The binder covers a surface of the gammaproteobacterial DNA polymerase III chi subunit where a tryptophan on a helix lies beside loops bearing a phenylalanine, prolines and several acidic residues. The starting design is a 72-residue minibinder that meets this surface with two helices. All structures and binding outcomes here are computed, and none has been measured.

Target sequence: MRIEFYVLSSANPADRLRAACQLAAKGWRHGLPVLLRCTDAAQREALDQLLWTFRAESFIPHSLIEDDANAPVVLALDEEPDVQQGLLINLASNISPHVERFSRVIEIVNQEPDLLAACRENFRTYRQRGYDPKRVEL

Starting binder sequence: SKKEVEEILEEMKEKQRKTIEEYRKINREGEKNKIDKEEVRKKRRSLKRELWKYIEEKEKKIEKILKKELKQ

In silico complex, binder last:
């Protein structure tokens, strides 16, 4: 399993959602099933709306997990995924309870202090579990 | 030709725009209890899968036009 922490230079929540959309699109174009794990229902709704419109000429086939758990890009909270060996993009502050289902994990982090603190804890926890997480600056 | 591809791209863009409007309408009808949660889910799923099929068909048509132009 490959684990990457993508670190944004701003604390703006909108930039973090746009980065999630860009990474989901990239995963989908490479043929990976993608799960977007959201912090709460409001963030999931905002992300659903953004995926419709974030690129003027592109359509990203996406769905809420309860509508279509097998869509190419699925938006969830902590529901058990149907997808195996895909890409998890994590917007929540803790490690997904389903992280072992995925072959790739991306943790999206920004400069908000509480999220940075959670990132440091998650990075340490991944290492304690025997993974080798990498940091990627955006 | 270049004109044919541009026309197809505009059709795709307009279809996406109309689909987004219908998606938002379905959500509002669910929020107002005009349709129940299960019907909302079915309508959202069907709408998205139809759009996906439409886009795939148009992309194939564009690919055929571009391949024909390369052979000219």
């Amino acid at each position: 399993m490959r684990i990457e922490f993508y670190v944004l230079s701003s604390a703006n929540p909108a930039d973090r959602l746009r980065a999630a959309c860009q990474l989901a699109a990239k995963g989908w174009r490479h043929g990976l099933p993608v799960l977007l794990r959201c912090t709460d229902a409001a963030q999931r709704e905002a992300l659903d709306q953004l995926l419709w419109t974030f690129r003027a000429e592109s359509f990203i086939p996406h769905s809420l997990i309860e509508d279509d758990a097998n869509a190419p890009v699925v938006l969830a909270l902590d529901e058990e995924p149907d997808v195996q060996q895909g890409l998890l993009i994590n917007l929540a502050s803790n490690i997904s309870p389903h992280v072992e289902r995925f072959s790739r994990v991306i943790e999206i982090v920004n400069q908000e202090p509480d999220l940075l603190a959670a990132c440091r804890e998650n990075f340490r926890t991944y290492r304690q579990r025997g993974y080798d997480p990498k940091r990627v600056e955006l | 030709s270049k004109k044919e591809v541009e026309e197809i791209l505009e059709e795709m863009k307009e279809k996406q725009r109309k689909t987004i409007e219908e998606y938002r309408k379905i959500n509002r009808e669910g929020e107002k209890n005009k349709i129940d949660k299960e019907e909302v889910r079915k309508k959202r799923r069907s709408l998205k899968r139809e759009l996906w099929k439409y886009i795939e068909e148009k992309e194939k048509k564009i690919e055929k036009i571009l391949k024909k132009e390369l052979k000219q």

Each round is compared with the reference, meaning the best design so far, and its substitutions are carried forward only where stated.

## Round 1: W52Y

W52Y is predicted to make the binder stick far less tightly. Binder Trp52, on helix 2, rests against target Pro61, whereas the tyrosine variant cannot be placed reliably. The smaller ring may cover the proline too poorly.

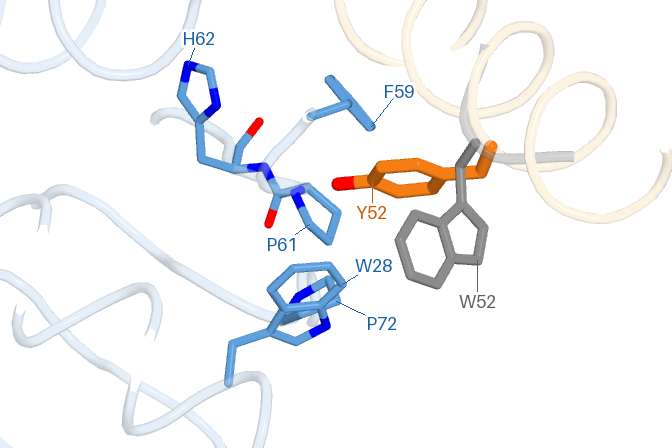
W52Y overlaid on the earlier pose near target Pro61, with the old side chain gray, the new one orange and target residues blue. Each close-up shows one of several predicted models, with close polar atoms joined by dashes; the text goes by what most predictions agree on, which may be fewer bonds.

## Round 2: Q16N

Q16N is expected to leave the binder better able to bind, and it enters the reference. On helix 1, binder Gln16 hydrogen-bonds to the backbone of target Trp52 and Ser58. Asn16 gives up Ser58 but bonds to both the backbone and side chain of target Trp52, suggesting that the shorter amide fits better here.

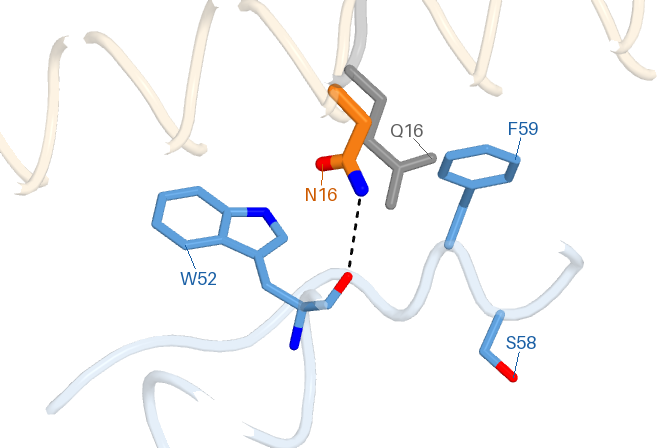
Q16N beside target Trp52, Ser58 and Phe59.

## Round 3: Y23M+R45H+K48Y

Relative to the reference, Y23M+R45H+K48Y greatly weakens the predicted association. Binder Tyr23 and Lys48 make a hydrogen bond and a salt bridge, respectively, to target Asp48, while binder Arg45 pairs with target Asp68. The variant has no dependable pose, plausibly because these acids lose their partners together.

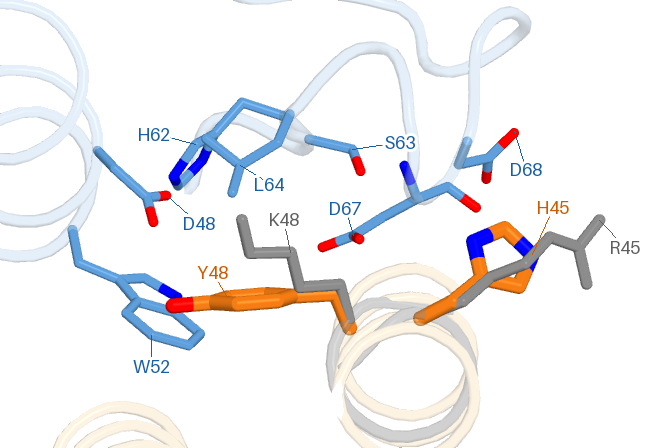
K48Y and R45H overlaid on the earlier pose near target Asp48, Trp52 and Asp68.

## Round 4: K13V+R45Q

The computed affinity of K13V+R45Q trails far behind that of the reference. Binder Lys13 lies against target Ala56, and binder Arg45 forms a salt bridge with target Asp68. The variant's contacts are uncertain. Glutamine cannot supply the charge, but either substitution could be responsible.

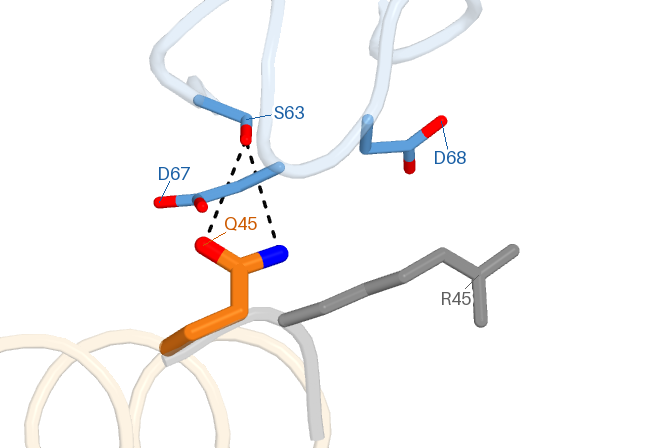
R45Q beside target Ser63, Asp67 and Asp68.

## Round 5: I20F+R49Q

With I20F+R49Q in place, the binder is predicted to roughly match the reference, which stays unchanged. Binder Ile20 contacts target Trp52, and the larger Phe20 also reaches target Gln49 and Thr53. Binder position 49, however, trades its salt bridge with target Asp68 for a glancing contact. A gain and a loss may be cancelling.

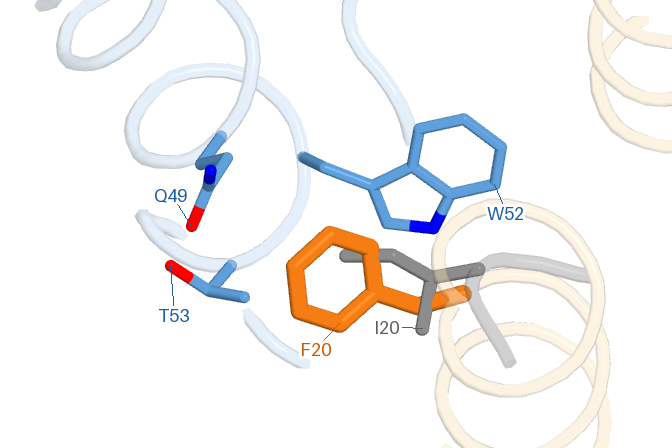
I20F beside target Gln49, Trp52 and Thr53.

## Round 6: E6K+I20L

E6K+I20L tightens predicted binding, and both substitutions are carried forward. Binder Leu20 sits against target Trp52, as isoleucine does, and binder Asn16 gains a hydrogen bond from its backbone to that tryptophan. Neither residue at binder position 6 has a lasting target contact, so leucine's shape is the likelier cause, although this round does not isolate it.

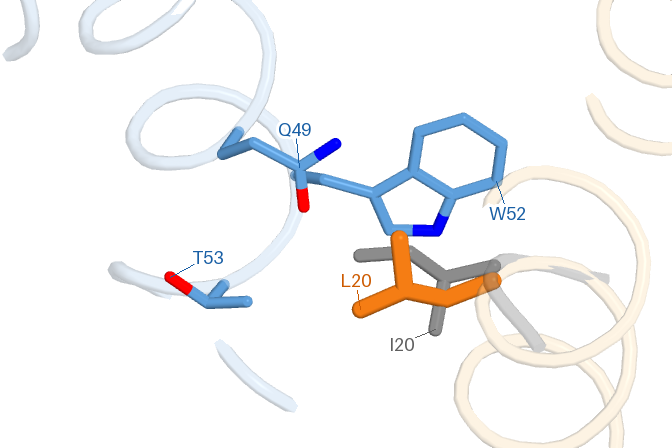
I20L beside target Gln49, Trp52 and Thr53.

## Round 7: N27D+R44M

The N27D+R44M variant is expected to be much less able to bind. Binder Arg44 pairs with target Asp67 and binder Asn27 grazes target Gln49, but neither replacement holds a contact. The bridge from binder Arg45 to target Asp68 also disappears. Binder Arg41 picks up target Asp67, apparently without making up for these losses.

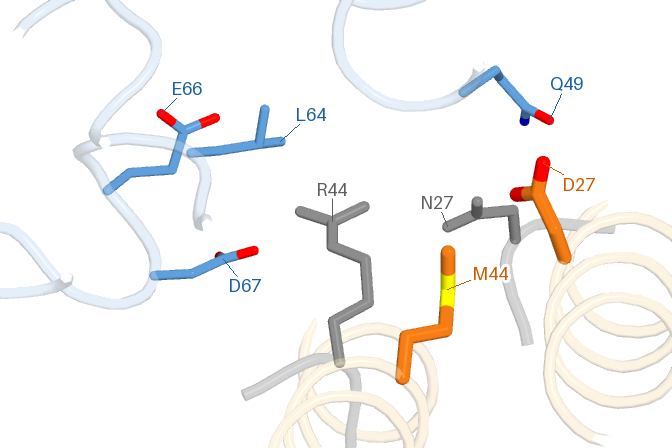
R44M and N27D with target Gln49, Glu66 and Asp67.

## Round 8: Y23V+R24L+E59Q

Y23V+R24L+E59Q strengthens the modelled association, and all three substitutions enter the reference. Binder Tyr23 and Arg24 give up hydrogen bonds to target Asp48 and Gln49, and the three new side chains only brush the target.

Elsewhere, binder Met12 and Lys13 gain contact with target Phe59, and binder Asn16 exchanges hydrogen bonding for packing against target Trp52. Helix 1 may settle better on these aromatic residues, though no single substitution can be credited.

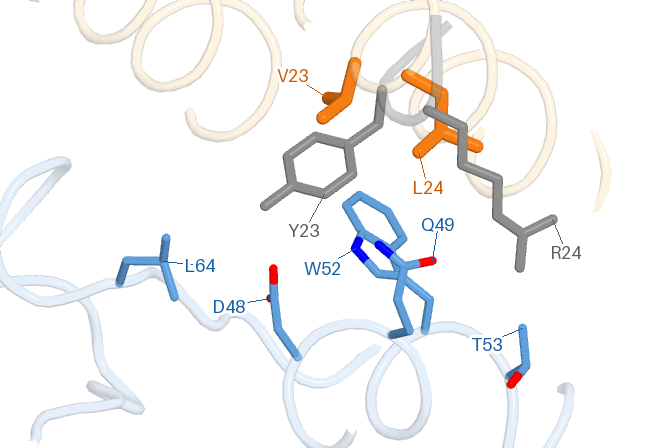
Y23V and R24L near target Asp48, Gln49 and Trp52.

## Round 9: R41N+R45K

The predicted affinity of R41N+R45K falls far below that of the reference. Binder position 41 switches its contact from target Glu66 to Asp67. Binder Lys45 still touches target Asp68 but lacks arginine's salt bridge, so keeping a positive charge does not guarantee the pairing. Either change may contribute to the loss.

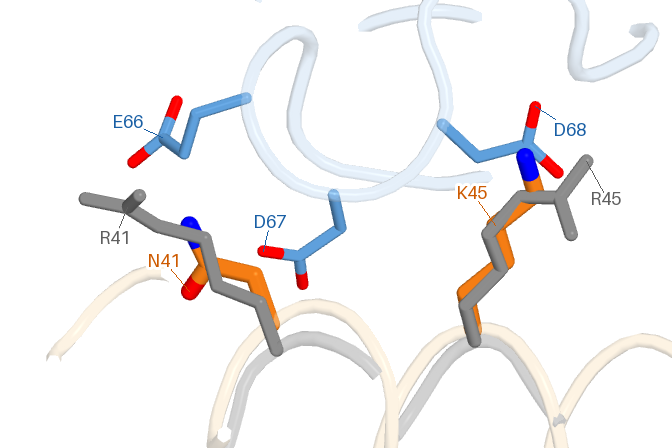
R41N and R45K beside target Glu66, Asp67 and Asp68.

## Round 10: L20I+I55V

With L20I+I55V, predicted binding falls far short of the reference. Binder Leu20 and Ile55 lie against target Trp52 and Phe59, respectively, and the variant yields no trustworthy pose. Altered branching at one site and a shorter side chain at the other may loosen the fit against these rings.

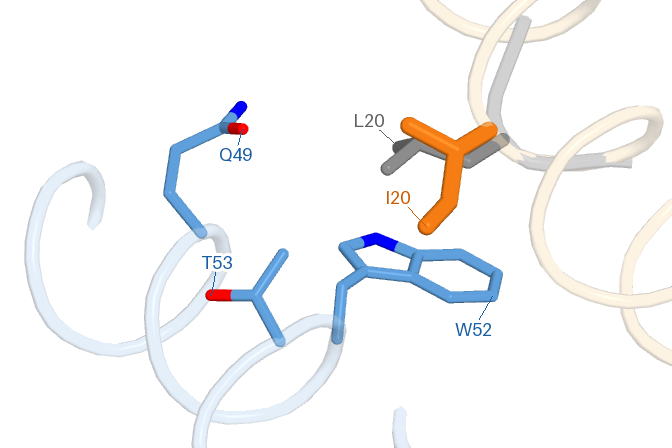
L20I beside target Gln49, Trp52 and Thr53.

## Round 11: N16F+V23E+R45N

Put simply, N16F+V23E+R45N makes modelled binding much looser. Binder Phe16 adds contacts with target Glu57 and Ser58, and binder Glu23 hydrogen-bonds to target Gln49. However, the pose shifts, binder Met12 and Lys13 leave target Phe59, and binder Asn45 touches target Asp67 instead of bridging to Asp68. The new contacts seem a poor exchange for the old.

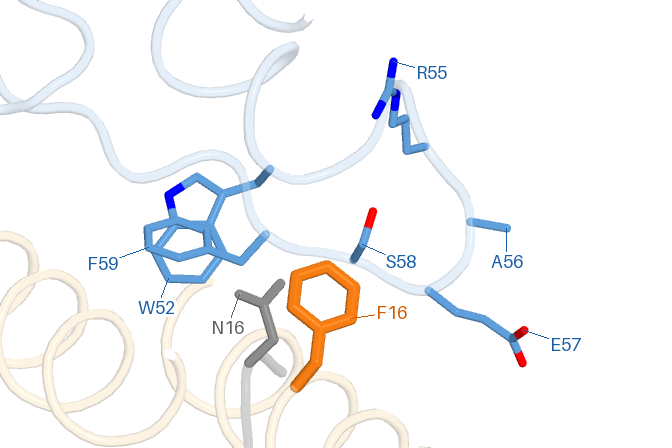
N16F among target Trp52, Glu57, Ser58 and Phe59.

## Round 12: L20V+R44H+R45Y

L20V+R44H+R45Y is predicted to leave the binder far less able to bind. Binder Val20 still meets target Trp52, and binder Tyr45 lies against target Asp67 and Asp68, but the salt bridges from both replaced arginines are gone. Binder Met12 and Lys13 also lose target Phe59, so both charge and packing may be involved.

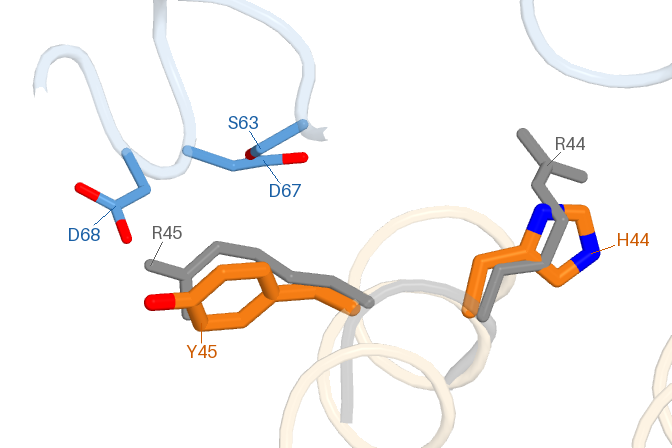
R45Y and R44H near target Asp67 and Asp68, with the old binder overlaid on the new pose.

## Round 13: R45I+K48M

Relative to the reference, R45I+K48M sharply weakens the computed association. Binder Ile45 touches target Asp67 in place of the bridge to Asp68. Binder Met48 nestles against target Trp52, Phe59 and His62 but cannot make lysine's hydrogen bond to the His62 backbone. Nonpolar contact appears not to replace these polar interactions.

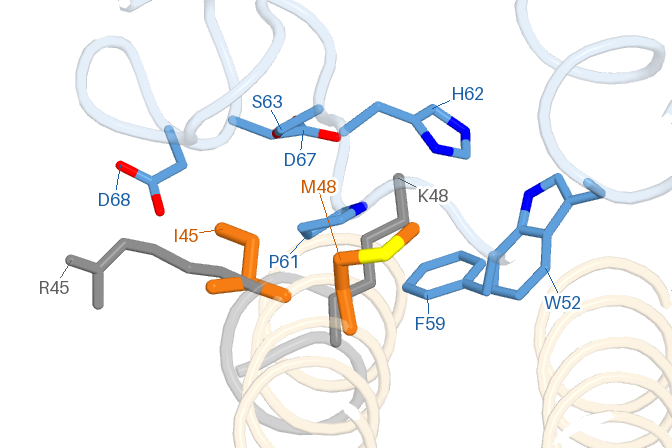
K48M and R45I with target Trp52, His62, Asp67 and Asp68.

## Round 14: W52Y

The predicted affinity of W52Y, now in a changed background, again trails the reference by a wide margin. Binder Trp52 here spans target Pro61, His62, Ala71 and Pro72, while tyrosine retains only Pro61. This single substitution suggests that the breadth of the indole ring matters.

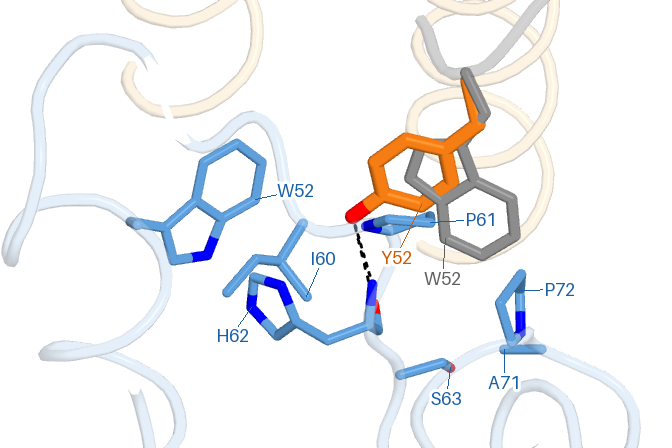
W52Y beside target Pro61, His62, Ala71 and Pro72.

## Round 15: R41M+R49M

With R41M+R49M in place, the binder is expected to underperform the reference severely. Binder Arg41 lies against target Glu66, and binder Arg49 forms a salt bridge with target Asp68. No reliable pose emerges with the methionines, perhaps because they offer this acidic stretch no complementary charge.

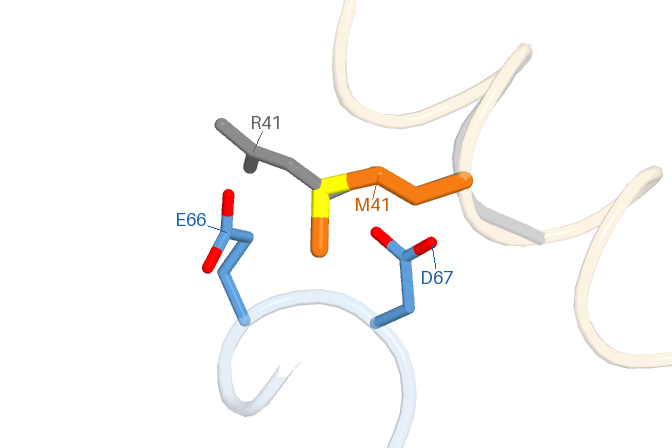
R41M overlaid on the earlier pose near target Glu66 and Asp67.

## Round 16: L20V

L20V alone is predicted to make the binder hold on far less tightly. Binder Leu20 rests on target Trp52, whereas the variant's placement is uncertain. Valine is shorter and less favorable in a helix, and either property could weaken this part of the interface.

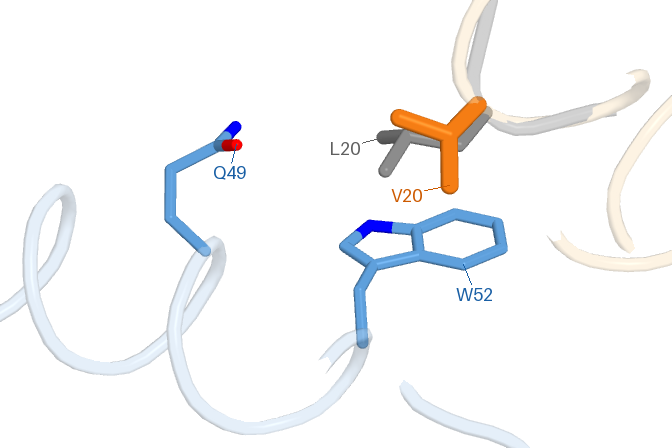
L20V overlaid on the earlier pose near target Gln49 and Trp52.

## Round 17: W52H

The W52H variant is expected to be less able to bind. Like tyrosine, binder His52 keeps target Pro61 but loses His62, Ala71 and Pro72, again suggesting that a single ring is too small. The contacts do not clearly explain why histidine costs less than tyrosine.

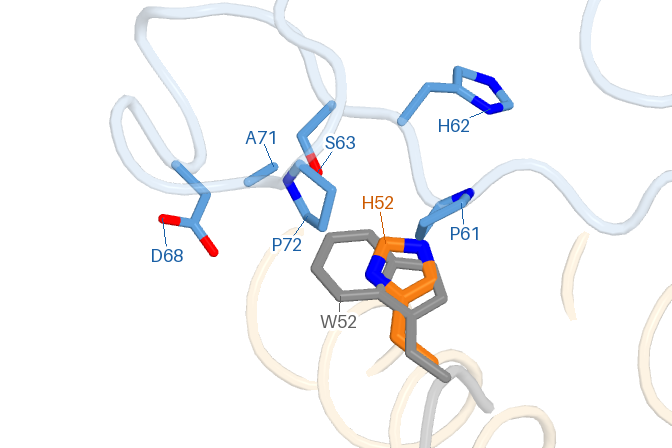
W52H beside target Pro61, His62, Ala71 and Pro72.

## Round 18: L9A+R44A+R45V

L9A+R44A+R45V greatly weakens the modelled association relative to the reference. Binder Leu9 touches target Glu57, while binder Arg44 and Arg45 pair with target Asp67 and Asp68. The variant cannot be positioned with confidence. Lost charge pairing is a plausible cause, but the shortening of Leu9 may also count.

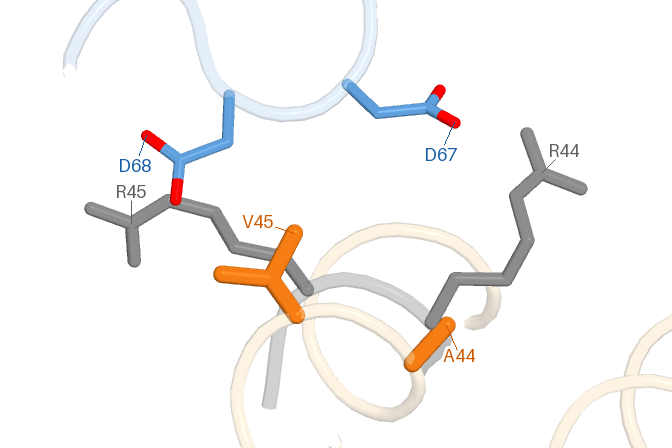
R45V and R44A beside target Asp67 and Asp68.

## Round 19: R49Q

The computed affinity of R49Q lies far below that of the reference. Binder Arg49 bridges to target Asp68, whereas glutamine holds no lasting contact, and binder Trp52 also loses target His62 and Ala71. The bridge may therefore steady the neighboring packing. Its loss is tolerated in round 5, possibly because of Phe20 or the different background.

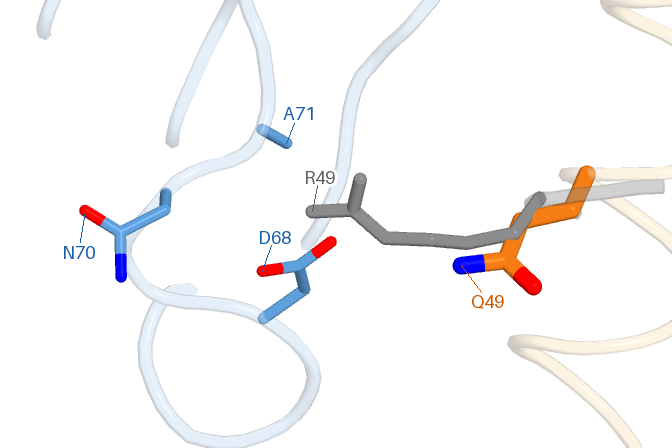
R49Q beside target Asp68, Asn70 and Ala71.

## What the target wants from a binder

The best design is the reference established in round 8. It carries E6K+Q16N+I20L+Y23V+R24L+E59Q, has a confidently modelled interface, and is predicted to bind far better than the starting design.

Final binder sequence: SKKEVKEILEEMKEKNRKTLEEVLKINREGEKNKIDKEEVRKKRRSLKRELWKYIEEKQKKIEKILKKELKQ

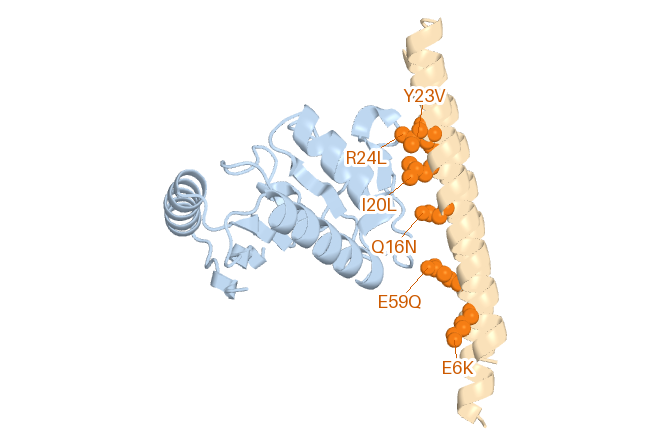
The final complex, with the target pale blue, the binder pale orange and side chains that differ from the start as orange spheres.

The predictions favor close packing around target Trp52 and Phe59. Binder Leu20 and Leu51 cover the tryptophan, binder Met12, Lys13 and Ile55 cover the phenylalanine, and the compact binder Asn16 touches both. Binder position 52 does best with tryptophan, whose broad ring spans target Pro61, His62, Ala71 and Pro72.

They also favor arginines at binder positions 41, 44, 45 and 49, facing target Glu66, Asp67 and Asp68, and a hydrogen-bond donor such as binder Lys48 at the backbone of target His62. Of these, only Arg49 is tested alone, although every variant that replaces Arg45 fares far worse.

The changes to avoid, according to the predictions, are a smaller ring at binder position 52, valine at position 20, and removal of the basic side chains on the contact face of helix 2. Additional contacts do not reliably improve predicted binding when they come at the expense of those salt bridges or the packing around target Phe59.